# Edits to an antibody Fv directed against an antitoxin

A phenylalanine in a loop of the target, an antitoxin, was the most distinctive residue of the site. Lysines and an arginine lay in the surrounding loops, beside a helical surface of tyrosines, leucines and aspartates. All structures and binding outcomes described here were computed from modeled complexes rather than measured.

Target sequence: MKKIKGIEINPKIMFGKPVIAGTRIPVYLILDLLADGITRKEIIQDYYPSLTEEDVNAALKYGAKVIQNEEIKFVEKPEKSRIASL

Starting Fv: VH: EVQLVESGGGVVQPGRSLRLSCAASGFTFKYYDMHWVRQAPGKGLEWVAVIVSYGNKKYYADSVKGRFTISRDNSKSTLYLQMNNLRAEDTAVYYCARDAPELPASSSGSSTVFPYWGQGTLVTVSS VL: QSVLTQPPSVSAAPGQKVTISCSGSSSNIGSSDVSWYQQLPGTAPKLLIYDTNQRPSGIPDRFSGSKSGTSATLGITGLQTGDEADYYCGTFDSSTISIVFGGGTKLTVL

Backbone model:
Amino acid sequence: MKKIKGIEINPKIMFGKPVIAGTRIPVYLILDLLADGITRKEIIQDYYPSLTEEDVNAALKYGAKVIQNEEIKFVEKPEKSRIASL
Amino acid sequence: EVQLVESGGGVVQPGRSLRLSCAASGFTFKYYDMHWVRQAPGKGLEWVAVIVSYGNKKYYADSVKGRFTISRDNSKSTLYLQMNNLRAEDTAVYYCARDAPELPASSSGSSTVFPYWGQGTLVTVSS
Amino acid sequence: QSVLTQPPSVSAAPGQKVTISCSGSSSNIGSSDVSWYQQLPGTAPKLLIYDTNQRPSGIPDRFSGSKSGTSATLGITGLQTGDEADYYCGTFDSSTISIVFGGGTKLTVL
């Protein structure tokens, strides 16, 4: 039975990557699938049937939270500065 | 159908170098961590290394650390193992293996698992 | 010298049951789930059991797994001659940040 879950970070699971809690599915993988044009429905039906819509939402919210809490430093010549992409 | 095909094995002298390749097909390579696992003739399995899907993190067994480098080219769907300063104890069949994040987890203690393996390529290090 | 300890061999008659043990430590089996692999002669390993007791699709329920403390067990019932193979346990080891395997157990079906 699939449980309601957030995000888990545990060194024993996927070498410590953030995963959907109760799975081994990395958060970034869900985000990459969405960015590559795979729909929420396709993610759940064709890739990871154990996920719910709320799990996909949790992955998006985690990404947003990481960005909001990230401290970004620019180099000393700011006109050439770029925000690093992950 | 997931396919993994290793190549680049052969006979080499101790101290020399060799580069293995693993060609992947039947899945979107860039989404998956990839591993090398080796098996000396008549012996058991030994995990060698992992490279994460983005390629920015790598982990090695102590037995190869400093001598072997795992790498990947996601545009070519290919995994590599650069083996430097080879020793007789490196003689083995080398398998590439893919993890399976899609398998349902049953507990928070889940470990990495390998449902997909290539057929292996033999490396023989002898003088 | 493998990190996880397995008996070198086990045997039983067709139709019988056999168990294969895998002993480790608190840094591996004691804290991580165990996988089991079957290797038929001349072939690559095949995943039999993951997450200690889960079967991937296509693996019959006569294969089972469990663990207690720092030891894991693979159970095989209804033995068939096609089950003759080497069997390996594997897990994550937190002390070395690596995956470790047992030395393998050769199963003979007499």

Numbering is sequential along each chain. Binder residues are marked VH or VL, and unmarked residues belong to the target. Each design was compared with the parent sequence, meaning the best design up to that point.

## Design 1: VH tyrosine 31 to asparagine and VH tyrosine 54 to arginine

VH Tyr31 lay against Leu29 and Leu33 and hydrogen-bonded to Asp36, while VH Tyr54 contacted Tyr28 and hydrogen-bonded to Asp32. Compared with the parent sequence, the variant showed a predicted loss of affinity. VH Asn31 reached only Tyr28 and Leu29, VH Arg54 found no lasting partner, and the salt bridge from VH Lys30 to Asp36 disappeared. Removing both rings probably loosened the hold on the helix.

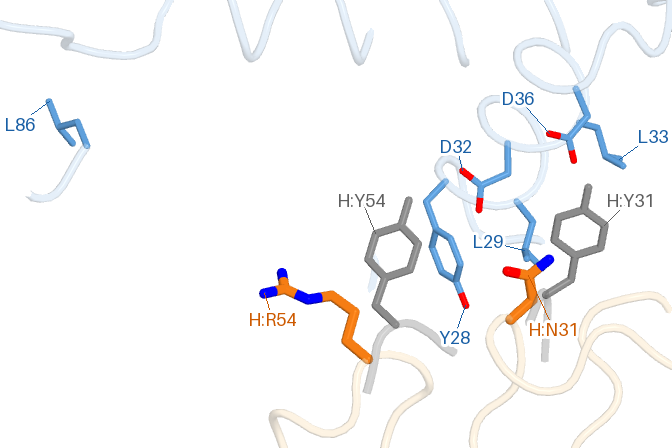
VH tyrosine 31 to asparagine and VH tyrosine 54 to arginine near Tyr28, Leu29, Asp32 and Asp36, with old side chains gray, new ones orange and target residues blue. Here and below, any dashes link polar atoms that lie close in one sampled model; the text counts only contacts that most of the models share.

## Design 2: VH tyrosine 54 to histidine and VL aspartate 51 to tryptophan

VH Tyr54 engaged Tyr28 and Asp32, and VL Asp51 formed a salt bridge with Arg24. This variant was predicted to bind about as tightly as the parent sequence, which was retained. VH His54 preserved the hydrogen bond to Asp32, and VL Trp51 rested against Arg24. A new salt bridge from VH Asp99 to Arg24 may have compensated for the one removed.

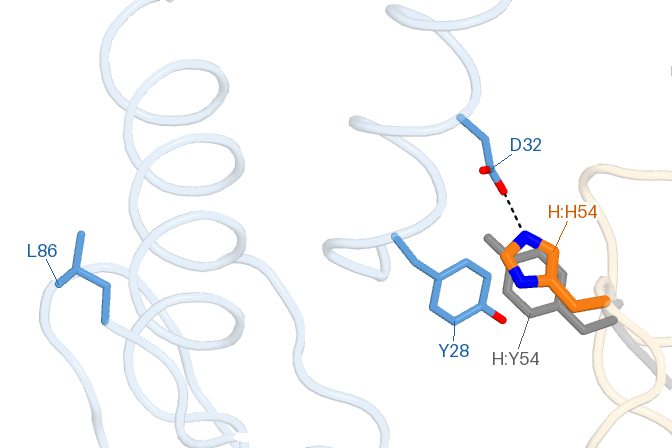
VH tyrosine 54 to histidine beside Tyr28 and Asp32.

## Design 3: VH glutamate 102 to aspartate and VH alanine 105 to serine

VH Glu102 rested on Tyr48, and VH Ala105 on Thr23. The modeled effect on binding was detrimental. Both replacements kept the same partners, so the contacts did not explain the result.

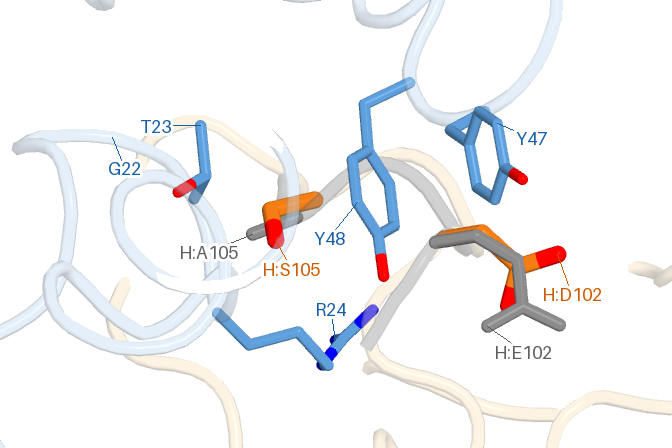
VH glutamate 102 to aspartate and VH alanine 105 to serine near Thr23 and Tyr48.

## Design 4: VH serine 53 to tyrosine and VH glutamate 102 to aspartate

VH Ser53 hydrogen-bonded to Tyr28, and VH Glu102 contacted Tyr48. The model suggested that these edits hindered recognition. VH Tyr53 engaged Tyr28, Leu29 and Asp32, and VH Asp102 stayed on Tyr48, but VH Pro101 lost Arg24. The aspartate, shared with design 3, was a possible cause, although it was never tested alone.

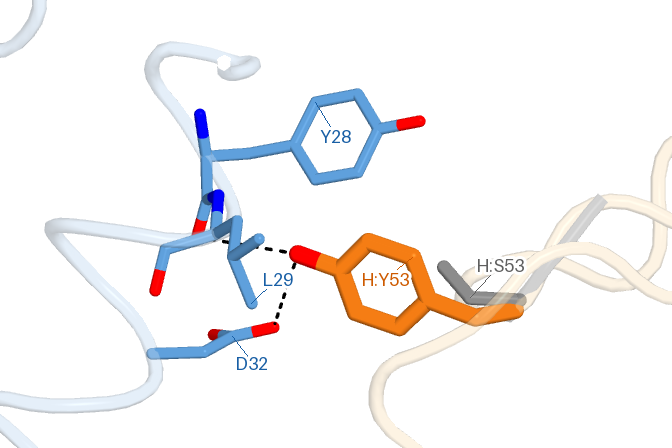
VH serine 53 to tyrosine beside Tyr28, Leu29 and Asp32.

## Design 5: VL serine 32 to glycine and VL isoleucine 97 to phenylalanine

VL Ser32 grazed Lys12, and VL Ile97 lay against Phe15. On assessment, the variant was predicted to outperform the parent sequence, and both edits were carried forward. VL Phe97 stayed on Phe15, now joined by VH His35. VL Gly32 remained peripheral, while VL Ser31 gained a hydrogen bond to Lys12. Aromatic packing around Phe15 or a more flexible VL loop could have contributed.

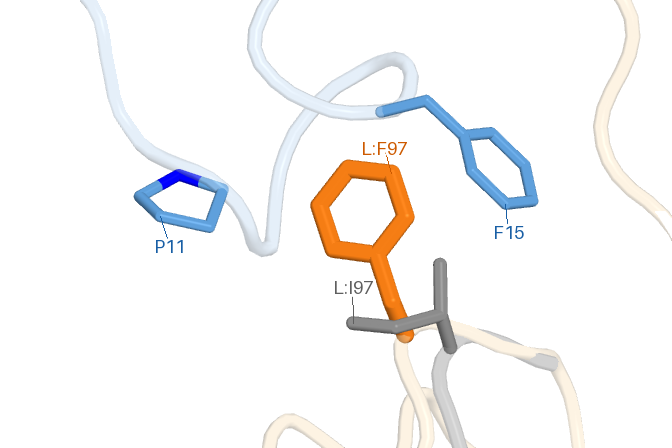
VL isoleucine 97 to phenylalanine beside Pro11 and Phe15.

## Design 6: VH valine 50 to tryptophan and VL phenylalanine 97 to isoleucine

VH Val50 and VL Phe97 both bordered Phe15. The computed outcome was a probable wash, and the parent sequence stood. VH Trp50 spanned Phe15 and Lys17, and VL Ile97 still touched Phe15, but VH His35 and VH Val52 lost their contacts. Added bulk on one side of Phe15 may have offset its removal from another.

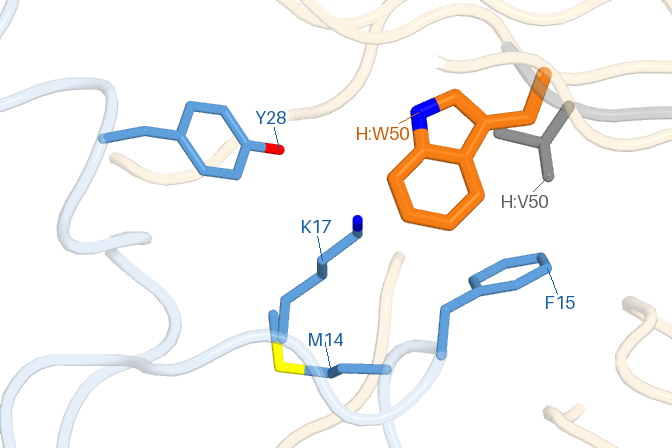
VH valine 50 to tryptophan near Met14, Phe15 and Lys17.

## Design 7: VH proline 101 to aspartate and VL serine 94 to threonine

VH Pro101 sat against Arg24 and Ile25, whereas VL Ser94 had no persistent contact. Relative to the parent sequence, the variant showed a large predicted loss of affinity. It could not be placed reliably on the target. A carboxylate beside Ile25 and Leu29 might have been costly to bury, though the VL edit could not be excluded.

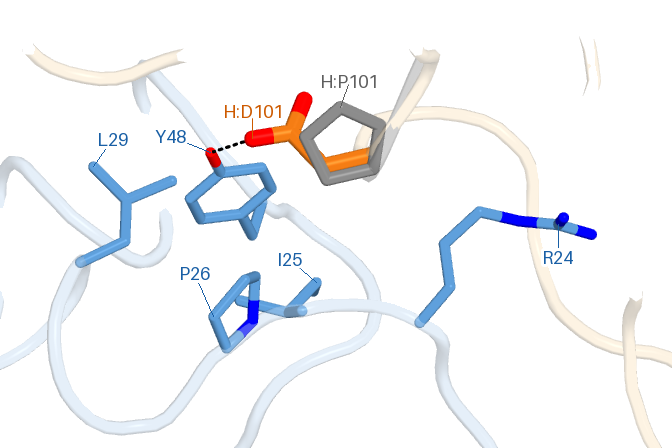
VH proline 101 to aspartate near Arg24, Ile25 and Leu29.

## Design 8: VH proline 101 to tryptophan and VH serine 111 to tyrosine

VH Pro101 contacted Arg24 and Ile25, and the backbone of VH Ser111 hydrogen-bonded to Arg24. This variant was expected to bind more tightly than the parent sequence and replaced it. VH Trp101 reached Ile25, Leu29 and Tyr47, while VH Tyr111 only brushed Lys12 and Arg24. At Tyr48, a backbone hydrogen bond from VH Ala105 appeared as VH Glu102 withdrew. The indole plausibly filled a hydrophobic patch, but neither edit was isolated.

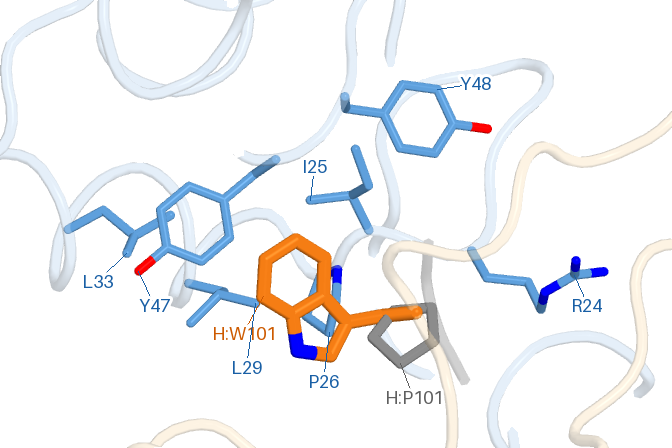
VH proline 101 to tryptophan among Ile25, Leu29, Tyr47 and Tyr48.

## Design 9: VH tryptophan 101 to leucine and VL phenylalanine 97 to isoleucine

VH Trp101 covered Ile25, Leu29 and Tyr47, and VL Phe97 adjoined Phe15. The predicted effect on binding was strongly detrimental. No dependable complex emerged. Both replacements were hydrophobic, which suggested that size or ring shape also mattered at one or both positions.

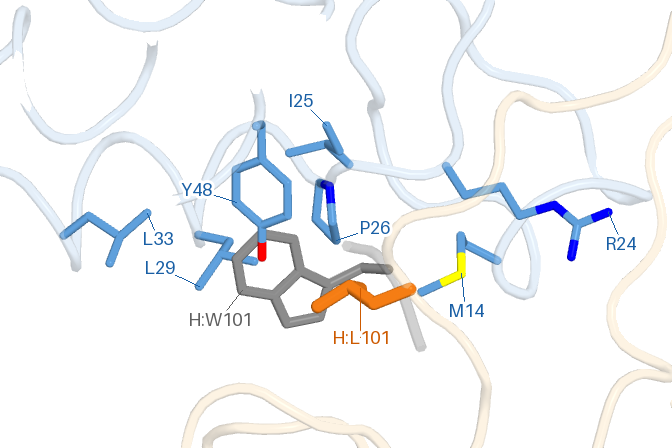
VH tryptophan 101 to leucine near Ile25, Pro26 and Leu29.

## Design 10: VL tyrosine 50 to tryptophan

VL Tyr50, a framework residue, made only glancing contact with Arg24. The model suggested that tryptophan greatly hindered recognition. VL Trp50 had no stable partner, and VH Asp99 gained contact with Met14. These small changes did not account for so large an effect.

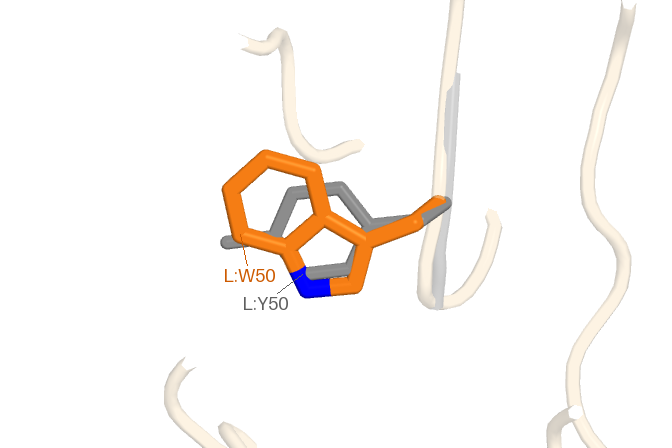
VL tyrosine 50 to tryptophan, with the old binder laid onto the new pose and no target residue close enough to draw.

## Design 11: VH tyrosine 111 to tryptophan and VL isoleucine 99 to phenylalanine

VH Tyr111 skimmed Lys12 and Arg24, and VL Ile99 abutted Phe15. When assessed, the variant was predicted to underperform the parent sequence by a wide margin. Its position on the target was uncertain. Both edits added bulk, so crowding at either site was conceivable.

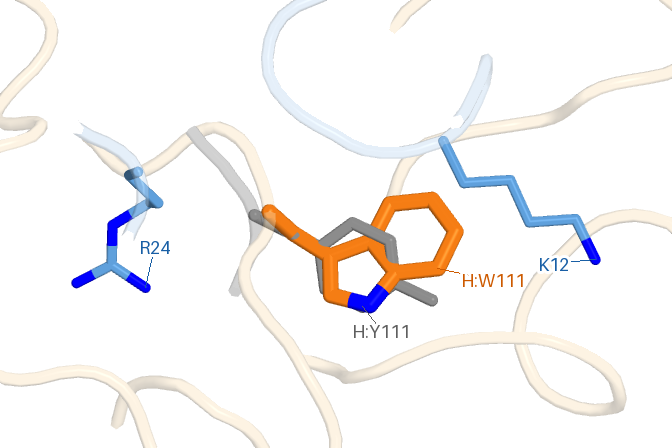
VH tyrosine 111 to tryptophan near Lys12 and Arg24.

## Design 12: VL phenylalanine 92 to glycine

VL Phe92 lay against Pro11, Lys12 and Phe15. The computed outcome was a probable severe impairment. VL Gly92 held none of these contacts, and the more distant ones from VH Val52 to Lys17, VH Trp101 to Tyr47 and VH Ala105 to Tyr48 also vanished. The ring therefore seemed to help seat the whole Fv.

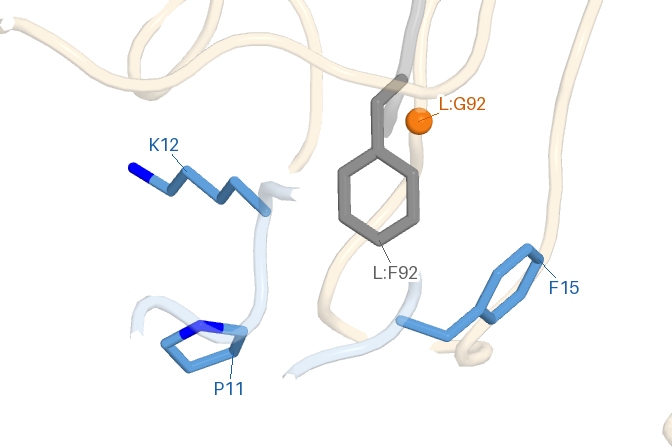
VL phenylalanine 92 to glycine beside Pro11, Lys12 and Phe15.

## Design 13: VH tyrosine 111 to aspartate and VL phenylalanine 92 to glutamate

VH Tyr111 lightly touched Lys12 and Arg24, and VL Phe92 spanned Pro11, Lys12 and Phe15. Against the parent sequence, the variant showed a large modeled loss of affinity. VH Asp111 bonded to Arg24 through its own backbone, and VL Glu92 turned to Met14. Neither acid formed a salt bridge, and losing the ring was the likely problem, as in design 12.

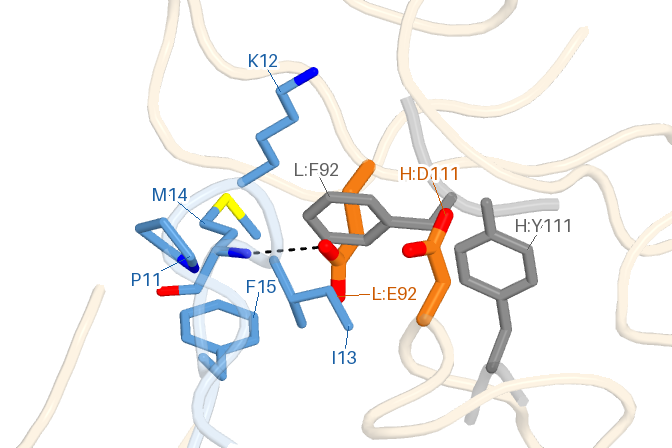
VH tyrosine 111 to aspartate and VL phenylalanine 92 to glutamate, with Pro11, Lys12, Met14 and Phe15.

## Design 14: VH tyrosine 54 to aspartate and VL serine 31 to phenylalanine

VH Tyr54 engaged Tyr28 and Asp32, and VL Ser31 hydrogen-bonded to Lys12. This variant was predicted to bind far less tightly than the parent sequence. No binding arrangement was well supported. Repulsion between VH Asp54 and Asp32, or loss of the serine hydroxyl near Lys12, could have been responsible.

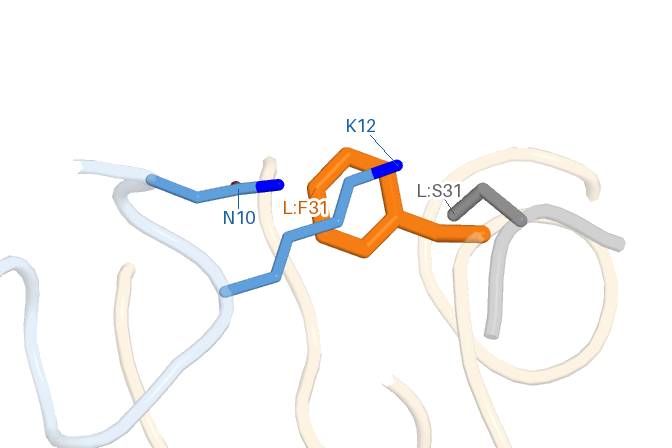
VL serine 31 to phenylalanine near Asn10 and Lys12, with the variant laid onto the earlier design's pose.

## Design 15: VL tyrosine 50 to phenylalanine and VL phenylalanine 97 to isoleucine

VL Tyr50 grazed Arg24, and VL Phe97 contacted Phe15. The expected effect on binding was markedly detrimental. The model gave no trustworthy placement. Together with design 10, this hinted at a supporting role for the tyrosine, although the ring removed beside Phe15 might also have mattered.

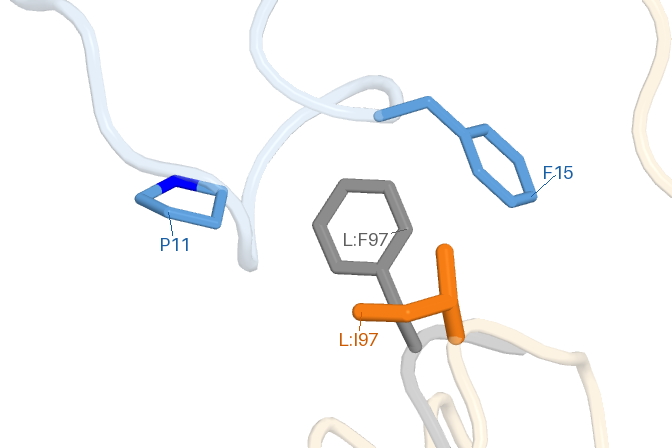
VL phenylalanine 97 to isoleucine beside Pro11 and Phe15.

## Design 16: VH aspartate 33 to tryptophan

VH Asp33 formed a salt bridge with Lys17. The model suggested that tryptophan enhanced recognition, and this design became the parent sequence. VH Trp33 lay against Met14, Phe15 and Lys17 and hydrogen-bonded to Tyr28, while VH His35 and VH Val52 gave up their contacts. Broad nonpolar contact and a hydrogen bond, linking the target's loop and helix, apparently outweighed the ion pair.

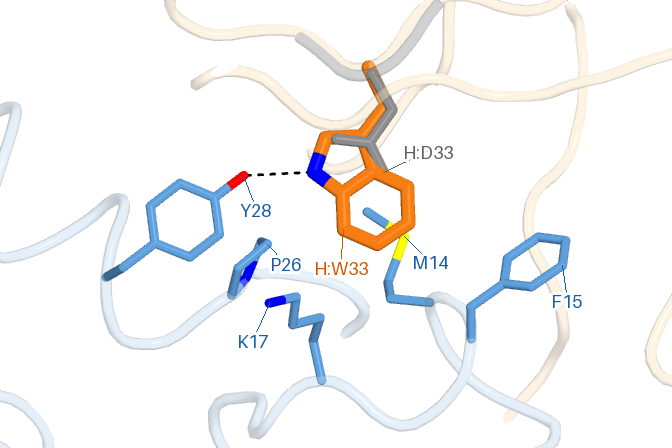
VH aspartate 33 to tryptophan among Met14, Phe15, Lys17 and Tyr28.

## Design 17: VH tyrosine 31 to leucine and VH glutamate 102 to isoleucine

VH Tyr31 covered Leu29, Leu33 and Ile38 and hydrogen-bonded to Asp36, while VH Glu102 skirted Tyr47 and Tyr48. On assessment, the variant was predicted to fall far short of the parent sequence. Its complex was too uncertain to interpret. Leucine could not supply the bond to Asp36, a possible reason consistent with design 1, but both designs included another edit.

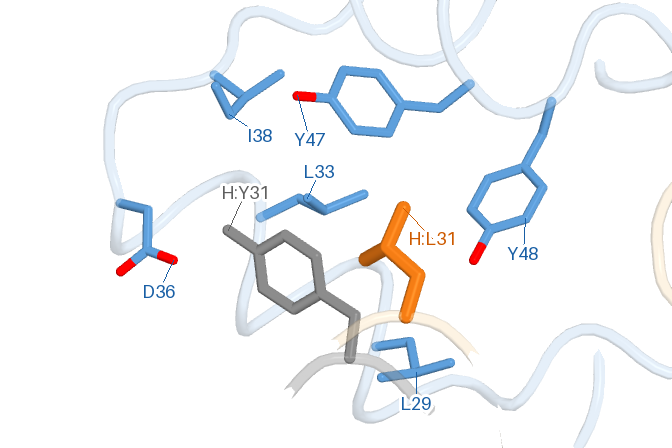
VH tyrosine 31 to leucine near Leu29, Leu33, Asp36 and Ile38.

## The final design and the requirements of the site

Design 16 was the best overall, with a confidently modeled interface and much better predicted binding than the starting Fv. It carried VH Trp33, VH Trp101, VH Tyr111, VL Gly32 and VL Phe97.

Final Fv: VH: EVQLVESGGGVVQPGRSLRLSCAASGFTFKYYWMHWVRQAPGKGLEWVAVIVSYGNKKYYADSVKGRFTISRDNSKSTLYLQMNNLRAEDTAVYYCARDAWELPASSSGSYTVFPYWGQGTLVTVSS VL: QSVLTQPPSVSAAPGQKVTISCSGSSSNIGSGDVSWYQQLPGTAPKLLIYDTNQRPSGIPDRFSGSKSGTSATLGITGLQTGDEADYYCGTFDSSTFSIVFGGGTKLTVL

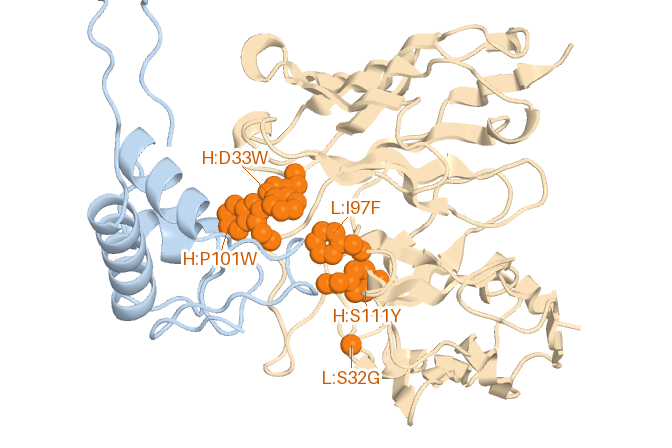
The whole final complex, with the target pale blue, the binder pale orange and side chains that differ from the start as orange spheres.

The predictions favored enclosing Phe15 in hydrophobic side chains. Single edits supported phenylalanine at VL 92 and tryptophan at VH 33, while VL Phe97, VL Ile99, VH Trp47, VH Val50 and VH Tyr59 completed the enclosure. Paired edits pointed to tryptophan at VH 101 for the Ile25, Leu29 and Tyr47 patch, and to tyrosine at VH 31 for the leucines and Asp36. Polar contacts also persisted: VH Lys30 with Asp36, VH Ser53 with Tyr28, VH Tyr54 with Asp32, VL Ser31 with Lys12, and VL Asp51 and VH Ser110 with Arg24.

The predictions argued against removing the ring at VL 92 or replacing VL Tyr50, despite its slight contact. Less certainly, since the edits were paired, they disfavored charged residues at VH 54, aspartate or leucine at VH 101, replacing VH Glu102 and enlarging VL Ile99.